Changing a minibinder against a Parcubacteria transglycosylase, one residue at a time

The target is a transglycosylase SLT domain-containing protein from the Parcubacteria group, possibly just one domain of it.

Target sequence: MPFALGLALALSSALGATPASTTPSVVPTLGIAPQAQTIRDQVAEYFYDIPVMVDIAKCESHFRQFNKNGEVYRGKLNDRDVGVMQVNEDYHLGASEKLGIDIYSLEGNMEYARYLYEREGTTPWNSSKPCWGNTQSAKLLASAGK

Starting minibinder: QEETEEERDERLEKEFEKLFKEFIRELREASSSDSEELEEFLHFMDKNFFAMFDLYKKKKEEQ

Co-folded model of the target and the binder:
């Protein structure tokens, strides 16, 4: 009795979650038009597993990869810092090209930043740590010894 | 109230950037001979521009 009911509910939940999760536009909510994903949303999605990188992106670029004129966003004073994660092209362009990563695209900028994070943690962004270092994600990372 | 929040943020960022760059230029002119320590400080301010801008924006909203 309780077993059969509990089993049916568990199967329904699993089936409903799995197929729907592969097609985000399968059932659009009535009355809501599809919206273009913002840069902020794309950064948060790409770094869902490393939330502090989303805080870093906010601090480094305010979630900006391109200016209105279509050129890549560059730092306010140091214009060698490029894109949403402010990857310095003087230090990193050569390595990024060898890896086949285009730091001037949103996807490549985030991919190269992940590559740096995996090697060096948050150290490449230490200069902006006063901005992101007290966020919840940064505190969780520090308490885990990272 | 025809200005969107995004348009307001862009306008305020340009205002703050202008003030920031003017301040940086004045500091460089006033401190000309001791460039290494100054440039380290300016680098620090550059990397925290958006933290300062967020405070500027918040202050504008309170007024």
């Amino acid at each position: 009795m309780p077993f059969a009911l509990g089993l049916a509910l568990a199967l329904s939940s699993a089936l409903g979650a799995t197929p729907a999760s592969t097609t985000p536009s399968v059932v659009p909510t009535l009355g809501i038009a599809p919206q273009a994903q913002t840069i902020r949303d794309q950064v948060a999605e790409y770094f869902y597993d490393i939330p502090v990188m989303v805080d870093i992106a906010k601090c480094e670029s305010h979630f900006r990869q391109f200016n209105k004129n279509g050129e890549v966003y560059r730092g306010k004073l140091n214009d060698r810092d490029v894109g949403v994660m402010q990857v310095n092209e003087d230090y990193h362009l050569g390595a990024s090209e060898k890896l086949g990563i285009d730091i001037y695209s949103l996807e490549g900028n985030m991919e190269y930043a992940r590559y740096l994070y995996e090697r060096e943690g948050t150290t490449p962004w230490n200069s902006s740590k006063p901005c992101w270092g007290n966020t919840q994600s940064a505190k969780l990372l520090a308490s885990a010894g990272k | 109230q025809e200005e969107t929040e995004e348009e307001r943020d862009e306008r305020l960022e340009k205002e703050f950037e202008k003030l920031f760059k003017e301040f940086i230029r004045e500091l460089r002119e006033a401190s000309s001979s001791d460039s290494e320590e100054l440039e380290e400080f300016l680098h620090f301010m550059d990397k925290n521009f958006f933290a300062m801008f967020d405070l500027y924006k918040k202050k504008k909203e309170e007024q």

All structures and outcomes here are computed predictions, not measurements.

What does p.Asn48Leu do to the interaction with the target?

Prediction: It loosens it greatly compared with the baseline, the best design so far. Asn48, in the binder's second helix, hydrogen-bonds to the backbone of target Ser127 and rests against Pro130. Leucine's side chain cannot make that bond, which may be why the variant cannot be placed reliably on the target.

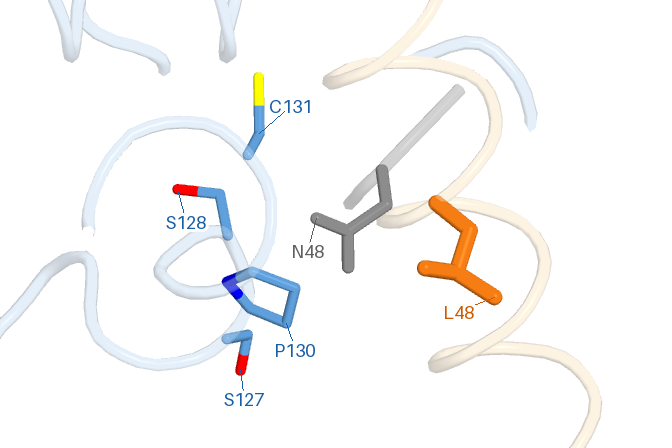
p.Asn48Leu laid onto the baseline pose near target Ser127 and Pro130, with the old side chain gray, the new one orange and target residues blue. Throughout, dashed lines are the polar contacts of just the one model drawn; only those that persist from model to model count as bonds in the text.

Is binding tighter or looser after p.Phe49Asp?

Prediction: Much looser. The binder's Phe49 lies against target Lys76. Aspartate might seem a natural partner for a lysine, but the modelled binding position becomes uncertain. The ring's broad, nonpolar surface probably offers something that a short, charged side chain cannot.

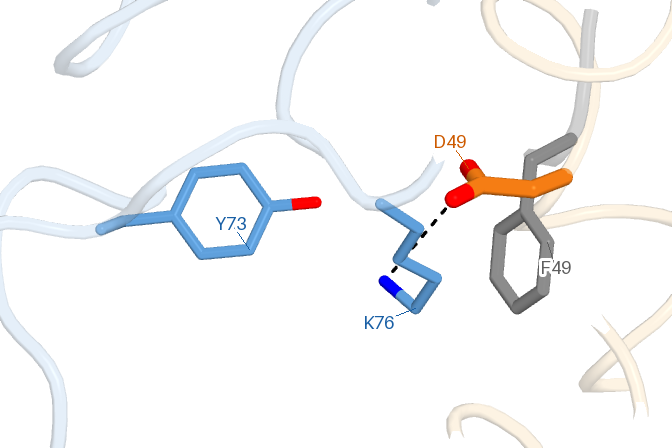
p.Phe49Asp with target Tyr73 and Lys76.

Is the binder weaker or stronger with p.Ala51Met?

Prediction: Stronger. Ala51, in the second helix, touches only Cys131 of the target. Methionine keeps that contact and also reaches Pro130, so its longer, flexible side chain likely covers nonpolar surface that alanine leaves open. This design becomes the baseline, and Met51 is carried forward.

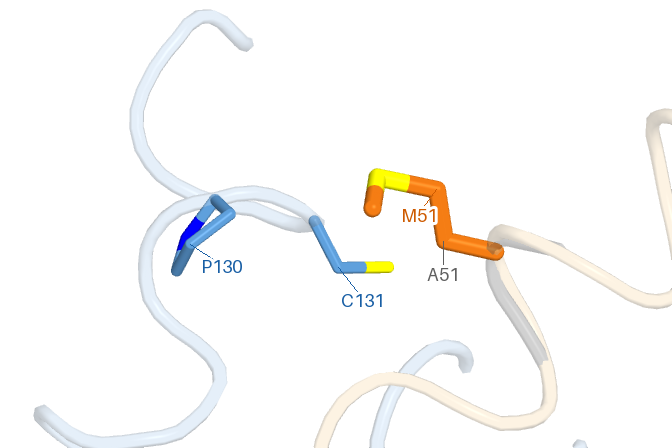
p.Ala51Met with target Pro130 and Cys131.

Is the p.Lys47Asn design better, worse or the same as the baseline?

Prediction: Far worse. The binder's Lys47 forms salt bridges with target Glu60 and Asp81 while lying along Ser127 and Ser128. Short, neutral asparagine hydrogen-bonds to Ser127 but gives up the bridges. Elsewhere, binder Phe20 and Ile24 lose touch with target Leu77, and binder His43 loses its hydrogen bond to Ser127.

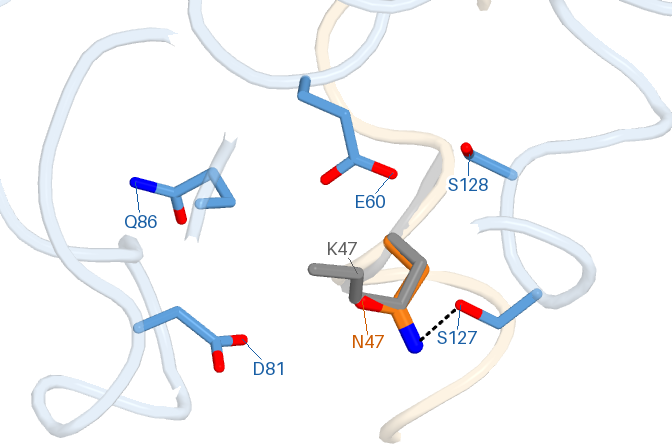
p.Lys47Asn with target Glu60, Asp81, Ser127 and Ser128.

Where does p.Glu17Arg belong: stronger binder, weaker binder or no change?

Prediction: Weaker binder. Glu17, in the first helix, forms a salt bridge with target Lys76. Arginine still touches Lys76 but brings positive charge close to target Arg64, a likely source of repulsion. The binder shifts, gaining some contacts along its second helix while losing others, including the bridge from its Glu13 to Lys76.

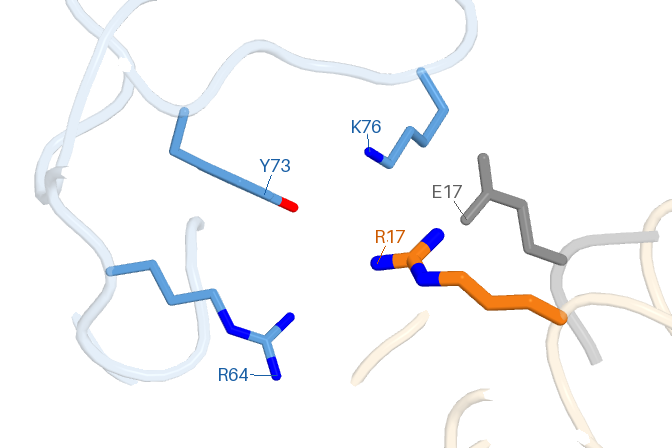
p.Glu17Arg with target Arg64, Tyr73 and Lys76.

Does p.Lys47Glu hurt binding to the target?

Prediction: Yes, badly. Glutamate puts a negative charge beside target Glu60 and Asp81, so lysine's attraction probably turns into repulsion. It does hydrogen-bond to target Ser127, but the binder's His43 loses its own bond to that serine.

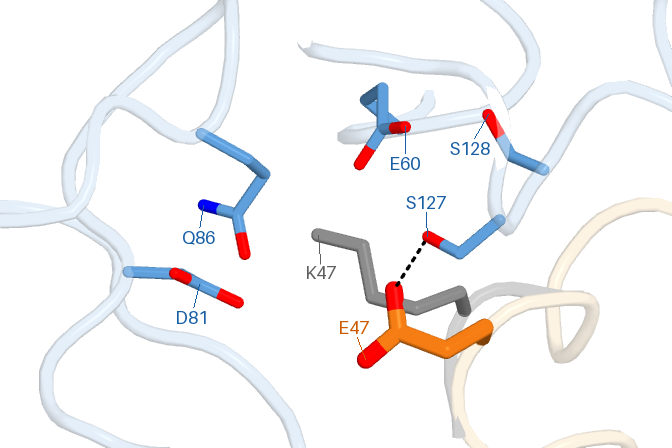
p.Lys47Glu with target Glu60, Asp81 and Ser127.

How does p.Lys47Tyr affect the interaction?

Prediction: It loosens it sharply. Tyrosine is bulky and uncharged, and cannot reproduce the salt bridges to target Glu60 and Asp81. No dependable bound arrangement emerges, so the ring's own contacts are unknown.

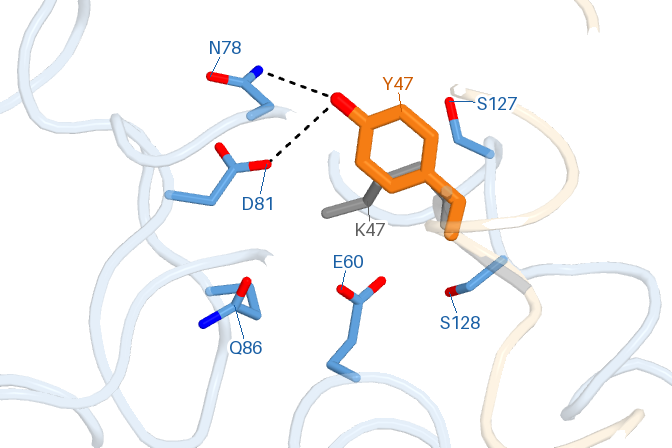
p.Lys47Tyr with target Glu60, Asn78, Asp81 and Ser127.

Does p.Phe50Tyr make binding tighter or looser?

Prediction: Far looser. In the baseline, the binder's Phe50 nestles against the target stretch from Cys59 to His62, and against Tyr73. Tyrosine keeps most of this and hydrogen-bonds to Arg64 and Tyr73, yet binder Phe53 and Asp54 both lose contact with target His62. Accommodating the hydroxyl may disturb these neighbors, at a cost the new bonds do not repay.

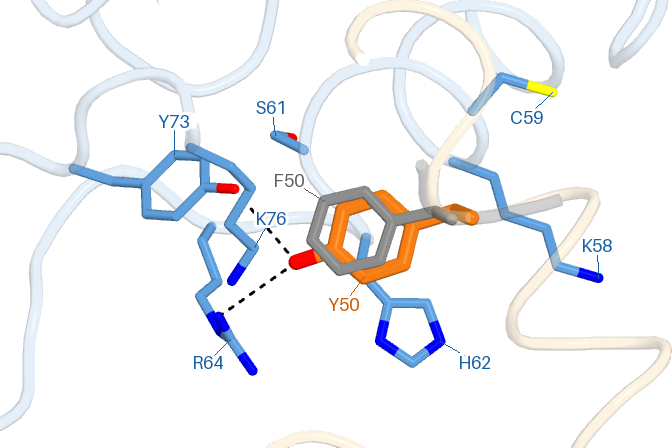
p.Phe50Tyr with target Cys59, Ser61, His62, Arg64 and Tyr73.

Does p.Phe50Trp give a weaker or a stronger binder?

Prediction: Neither, really. Tryptophan trades contacts with target Cys59 and Glu60 for Arg64 and Lys76, stays against Ser61 and His62, and hydrogen-bonds to Tyr73. Unlike tyrosine, it leaves the neighboring contacts with His62 intact, which may explain why the larger ring is tolerated. The baseline keeps Phe50.

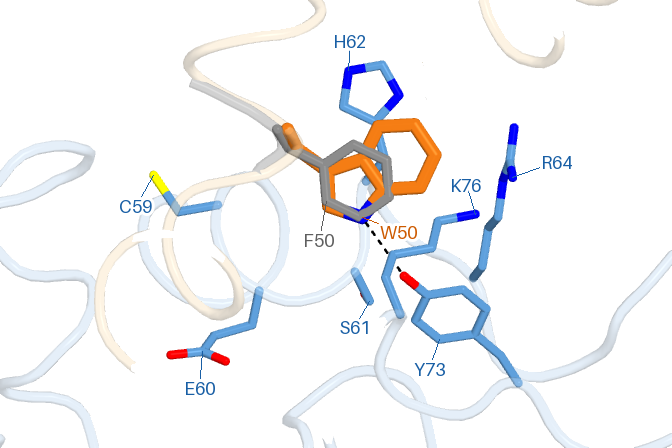
p.Phe50Trp with target Ser61, His62, Arg64, Tyr73 and Lys76.

Against the baseline, is p.Phe20Ser better, worse or the same?

Prediction: Much worse. Phe20, in the binder's first helix, makes a hydrophobic contact with target Leu77. Small, polar serine has no lasting contact with the target, and the bond from binder His43 to target Ser127 also goes. The ring probably helps to cover Leu77, and may support the binder's own fold too.

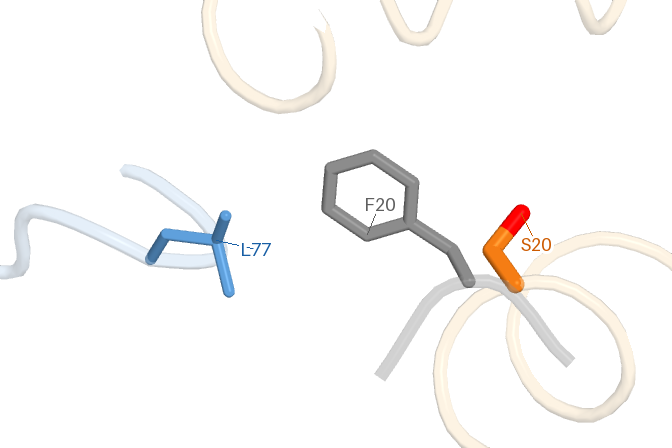
p.Phe20Ser with target Leu77.

Stronger binder, weaker binder or no change: which describes p.Glu13Gln?

Prediction: A much weaker binder. Glu13, also in the first helix, forms salt bridges with target Arg64 and Lys76. Glutamine has nearly the same shape but no charge, and the model no longer settles on a trustworthy complex. That points to the negative charge as the feature that matters.

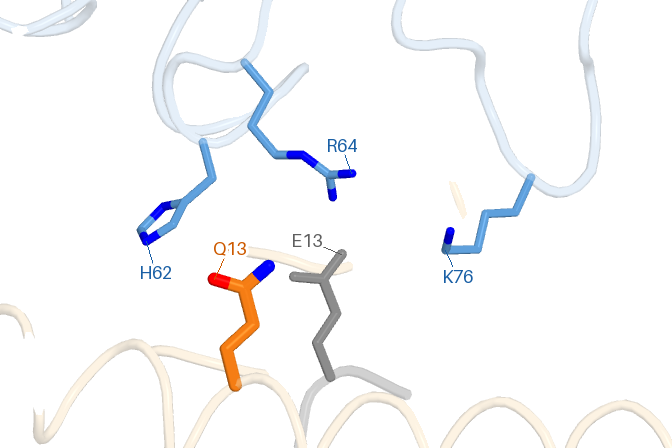
p.Glu13Gln with target His62, Arg64 and Lys76.

Does binding suffer with p.Lys47Gln?

Prediction: Yes, severely. Glutamine is long enough to hydrogen-bond to target Asp81, and it still touches Ser127. A neutral hydrogen bond, however, seems a poor substitute for lysine's charged pairing with both Glu60 and Asp81.

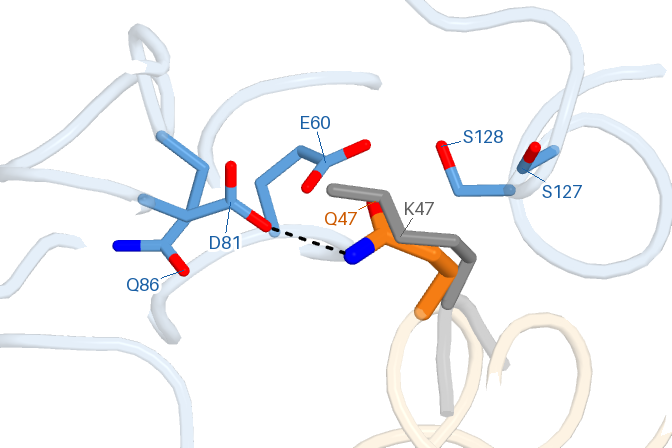
p.Lys47Gln with target Glu60, Asp81 and Ser127.

What happens to the interaction with p.Asp46Thr?

Prediction: It loosens greatly. Asp46, in the second helix, sits close to the like-charged target Asp81, so removing its charge might look helpful. But it also hydrogen-bonds to the backbone of target Leu77 and Asn78. Branched threonine may be unable to reproduce those bonds, though the modelled complex is too uncertain to show this.

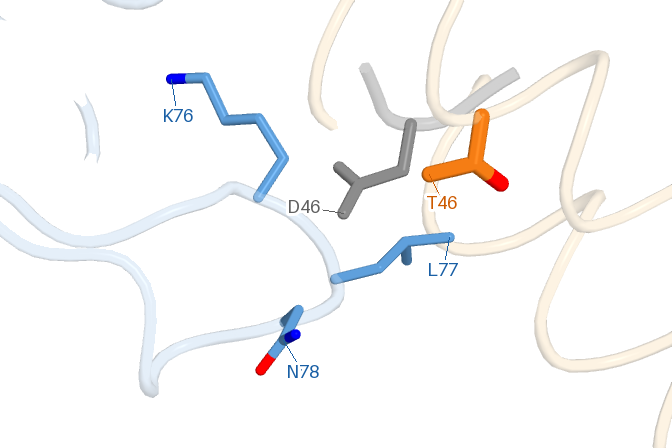
p.Asp46Thr laid onto the baseline pose, with target Lys76, Leu77 and Asn78.

Tighter or looser binding with p.Phe49Leu?

Prediction: Much looser. Leucine preserves the nonpolar character of the binder's Phe49, yet, as with aspartate, the binder finds no convincing position. Hydrophobicity alone appears insufficient. The ring's size or flat shape may matter, either against target Lys76 or within the binder itself.

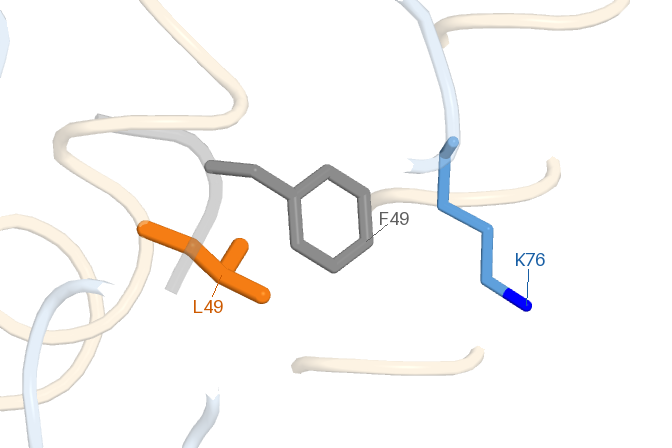
p.Phe49Leu with target Lys76.

Weaker or stronger: the binder with p.Lys47Gly?

Prediction: Weaker. Glycine only grazes target Cys59, Ser127 and Ser128, and the salt bridges are gone. Binder His43 now touches Ser127 without hydrogen-bonding to it, and binder Phe50 loses Cys59. The drop is smaller than with the other replacements for Lys47, and the contacts do not clearly explain why.

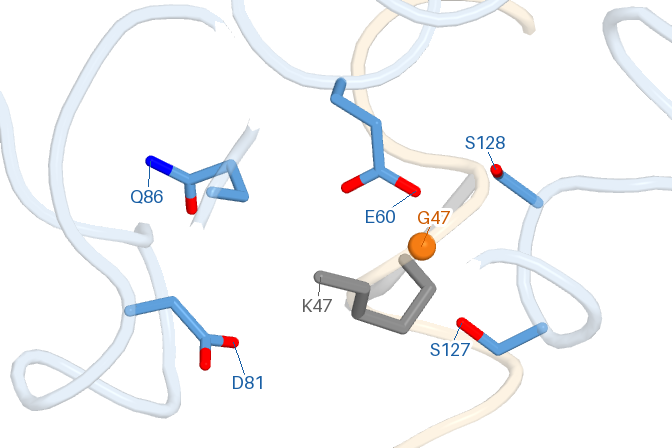
p.Lys47Gly with target Glu60, Asp81, Ser127 and Ser128.

Does p.Glu13Ile bind better than, worse than or the same as the baseline?

Prediction: Far worse. Isoleucine touches target His62 but cannot form salt bridges with Arg64 and Lys76. The binder also loses the links from its Glu17 to Lys76, His43 to Ser127, and Phe50 to Tyr73. As with glutamine, the missing charge is the likely cause.

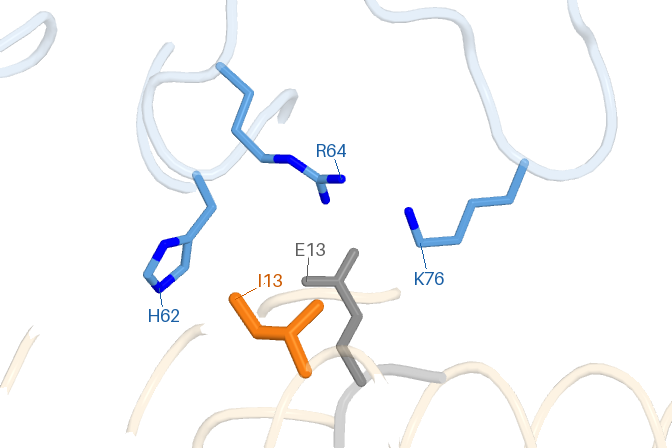
p.Glu13Ile with target His62, Arg64 and Lys76.

Should p.Phe50Leu be filed under stronger binder, weaker binder or no change?

Prediction: Essentially no change. Leucine keeps contact with target Ser61 and His62 while giving up Cys59, Glu60 and Tyr73. Together with the tryptophan result, this suggests that covering Ser61 and His62 without unsettling neighboring binder residues matters more than having a ring. Phe50 stays in the baseline.

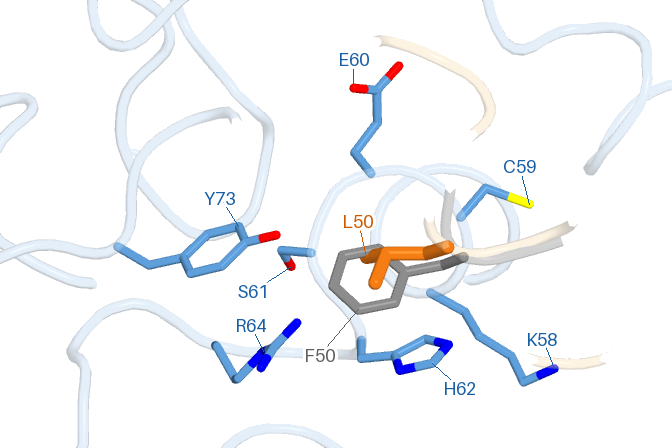
p.Phe50Leu with target Cys59, Glu60, Ser61, His62 and Tyr73.

Does p.Phe44Leu harm binding to the target?

Prediction: No, it helps. In the baseline, Phe44 of the second helix touches target Ser127 and Pro130. Leucine keeps only Ser127, while binder Asn48 gains a contact with target Ser128. The smaller side chain may let the helix sit more snugly against this loop, although the contacts alone do not settle the matter. This design becomes the baseline.

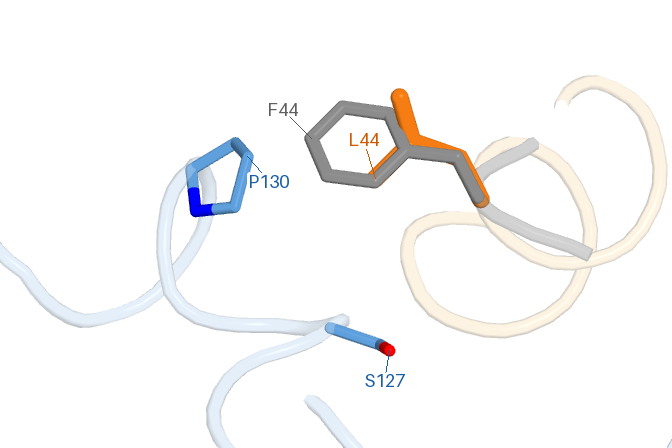
p.Phe44Leu with target Ser127 and Pro130.

The best design overall combines p.Ala51Met and p.Phe44Leu. It is predicted to bind far better than the starting minibinder, and its interface is modelled with confidence.

Final minibinder: QEETEEERDERLEKEFEKLFKEFIRELREASSSDSEELEEFLHLMDKNFFMMFDLYKKKKEEQ

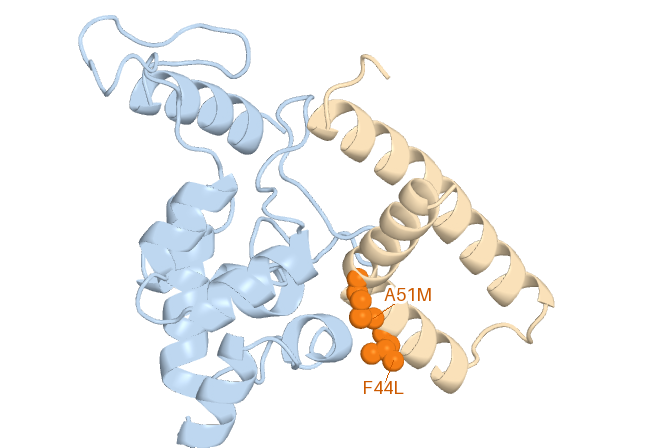
The whole final complex, with the target pale blue, the binder pale orange and the changed side chains, Leu44 and Met51, as orange spheres.

So what does this target want from a binder? The predictions favor matched charges: lysine at binder position 47 for target Glu60 and Asp81, and glutamate at positions 13 and 17 for the basic patch formed by Arg64 and Lys76. They also favor Asp46 and Asn48, which hydrogen-bond to the target's backbone, the first at Leu77 and Asn78, the second at Ser127 and, in the final design, Cys131.

Among the binder's nonpolar side chains, the predictions favor phenylalanine at position 20 against target Leu77 and at position 49 against Lys76. Methionine suits position 51, beside Pro130 and Cys131, and leucine is preferred to phenylalanine at position 44. Position 50 is more forgiving, with phenylalanine, tryptophan and leucine faring about equally against Ser61 and His62.

The changes to avoid, by these predictions, are removing or reversing the paired charges, replacing the backbone-binding side chains, shrinking the rings at positions 20 and 49, and putting tyrosine at position 50.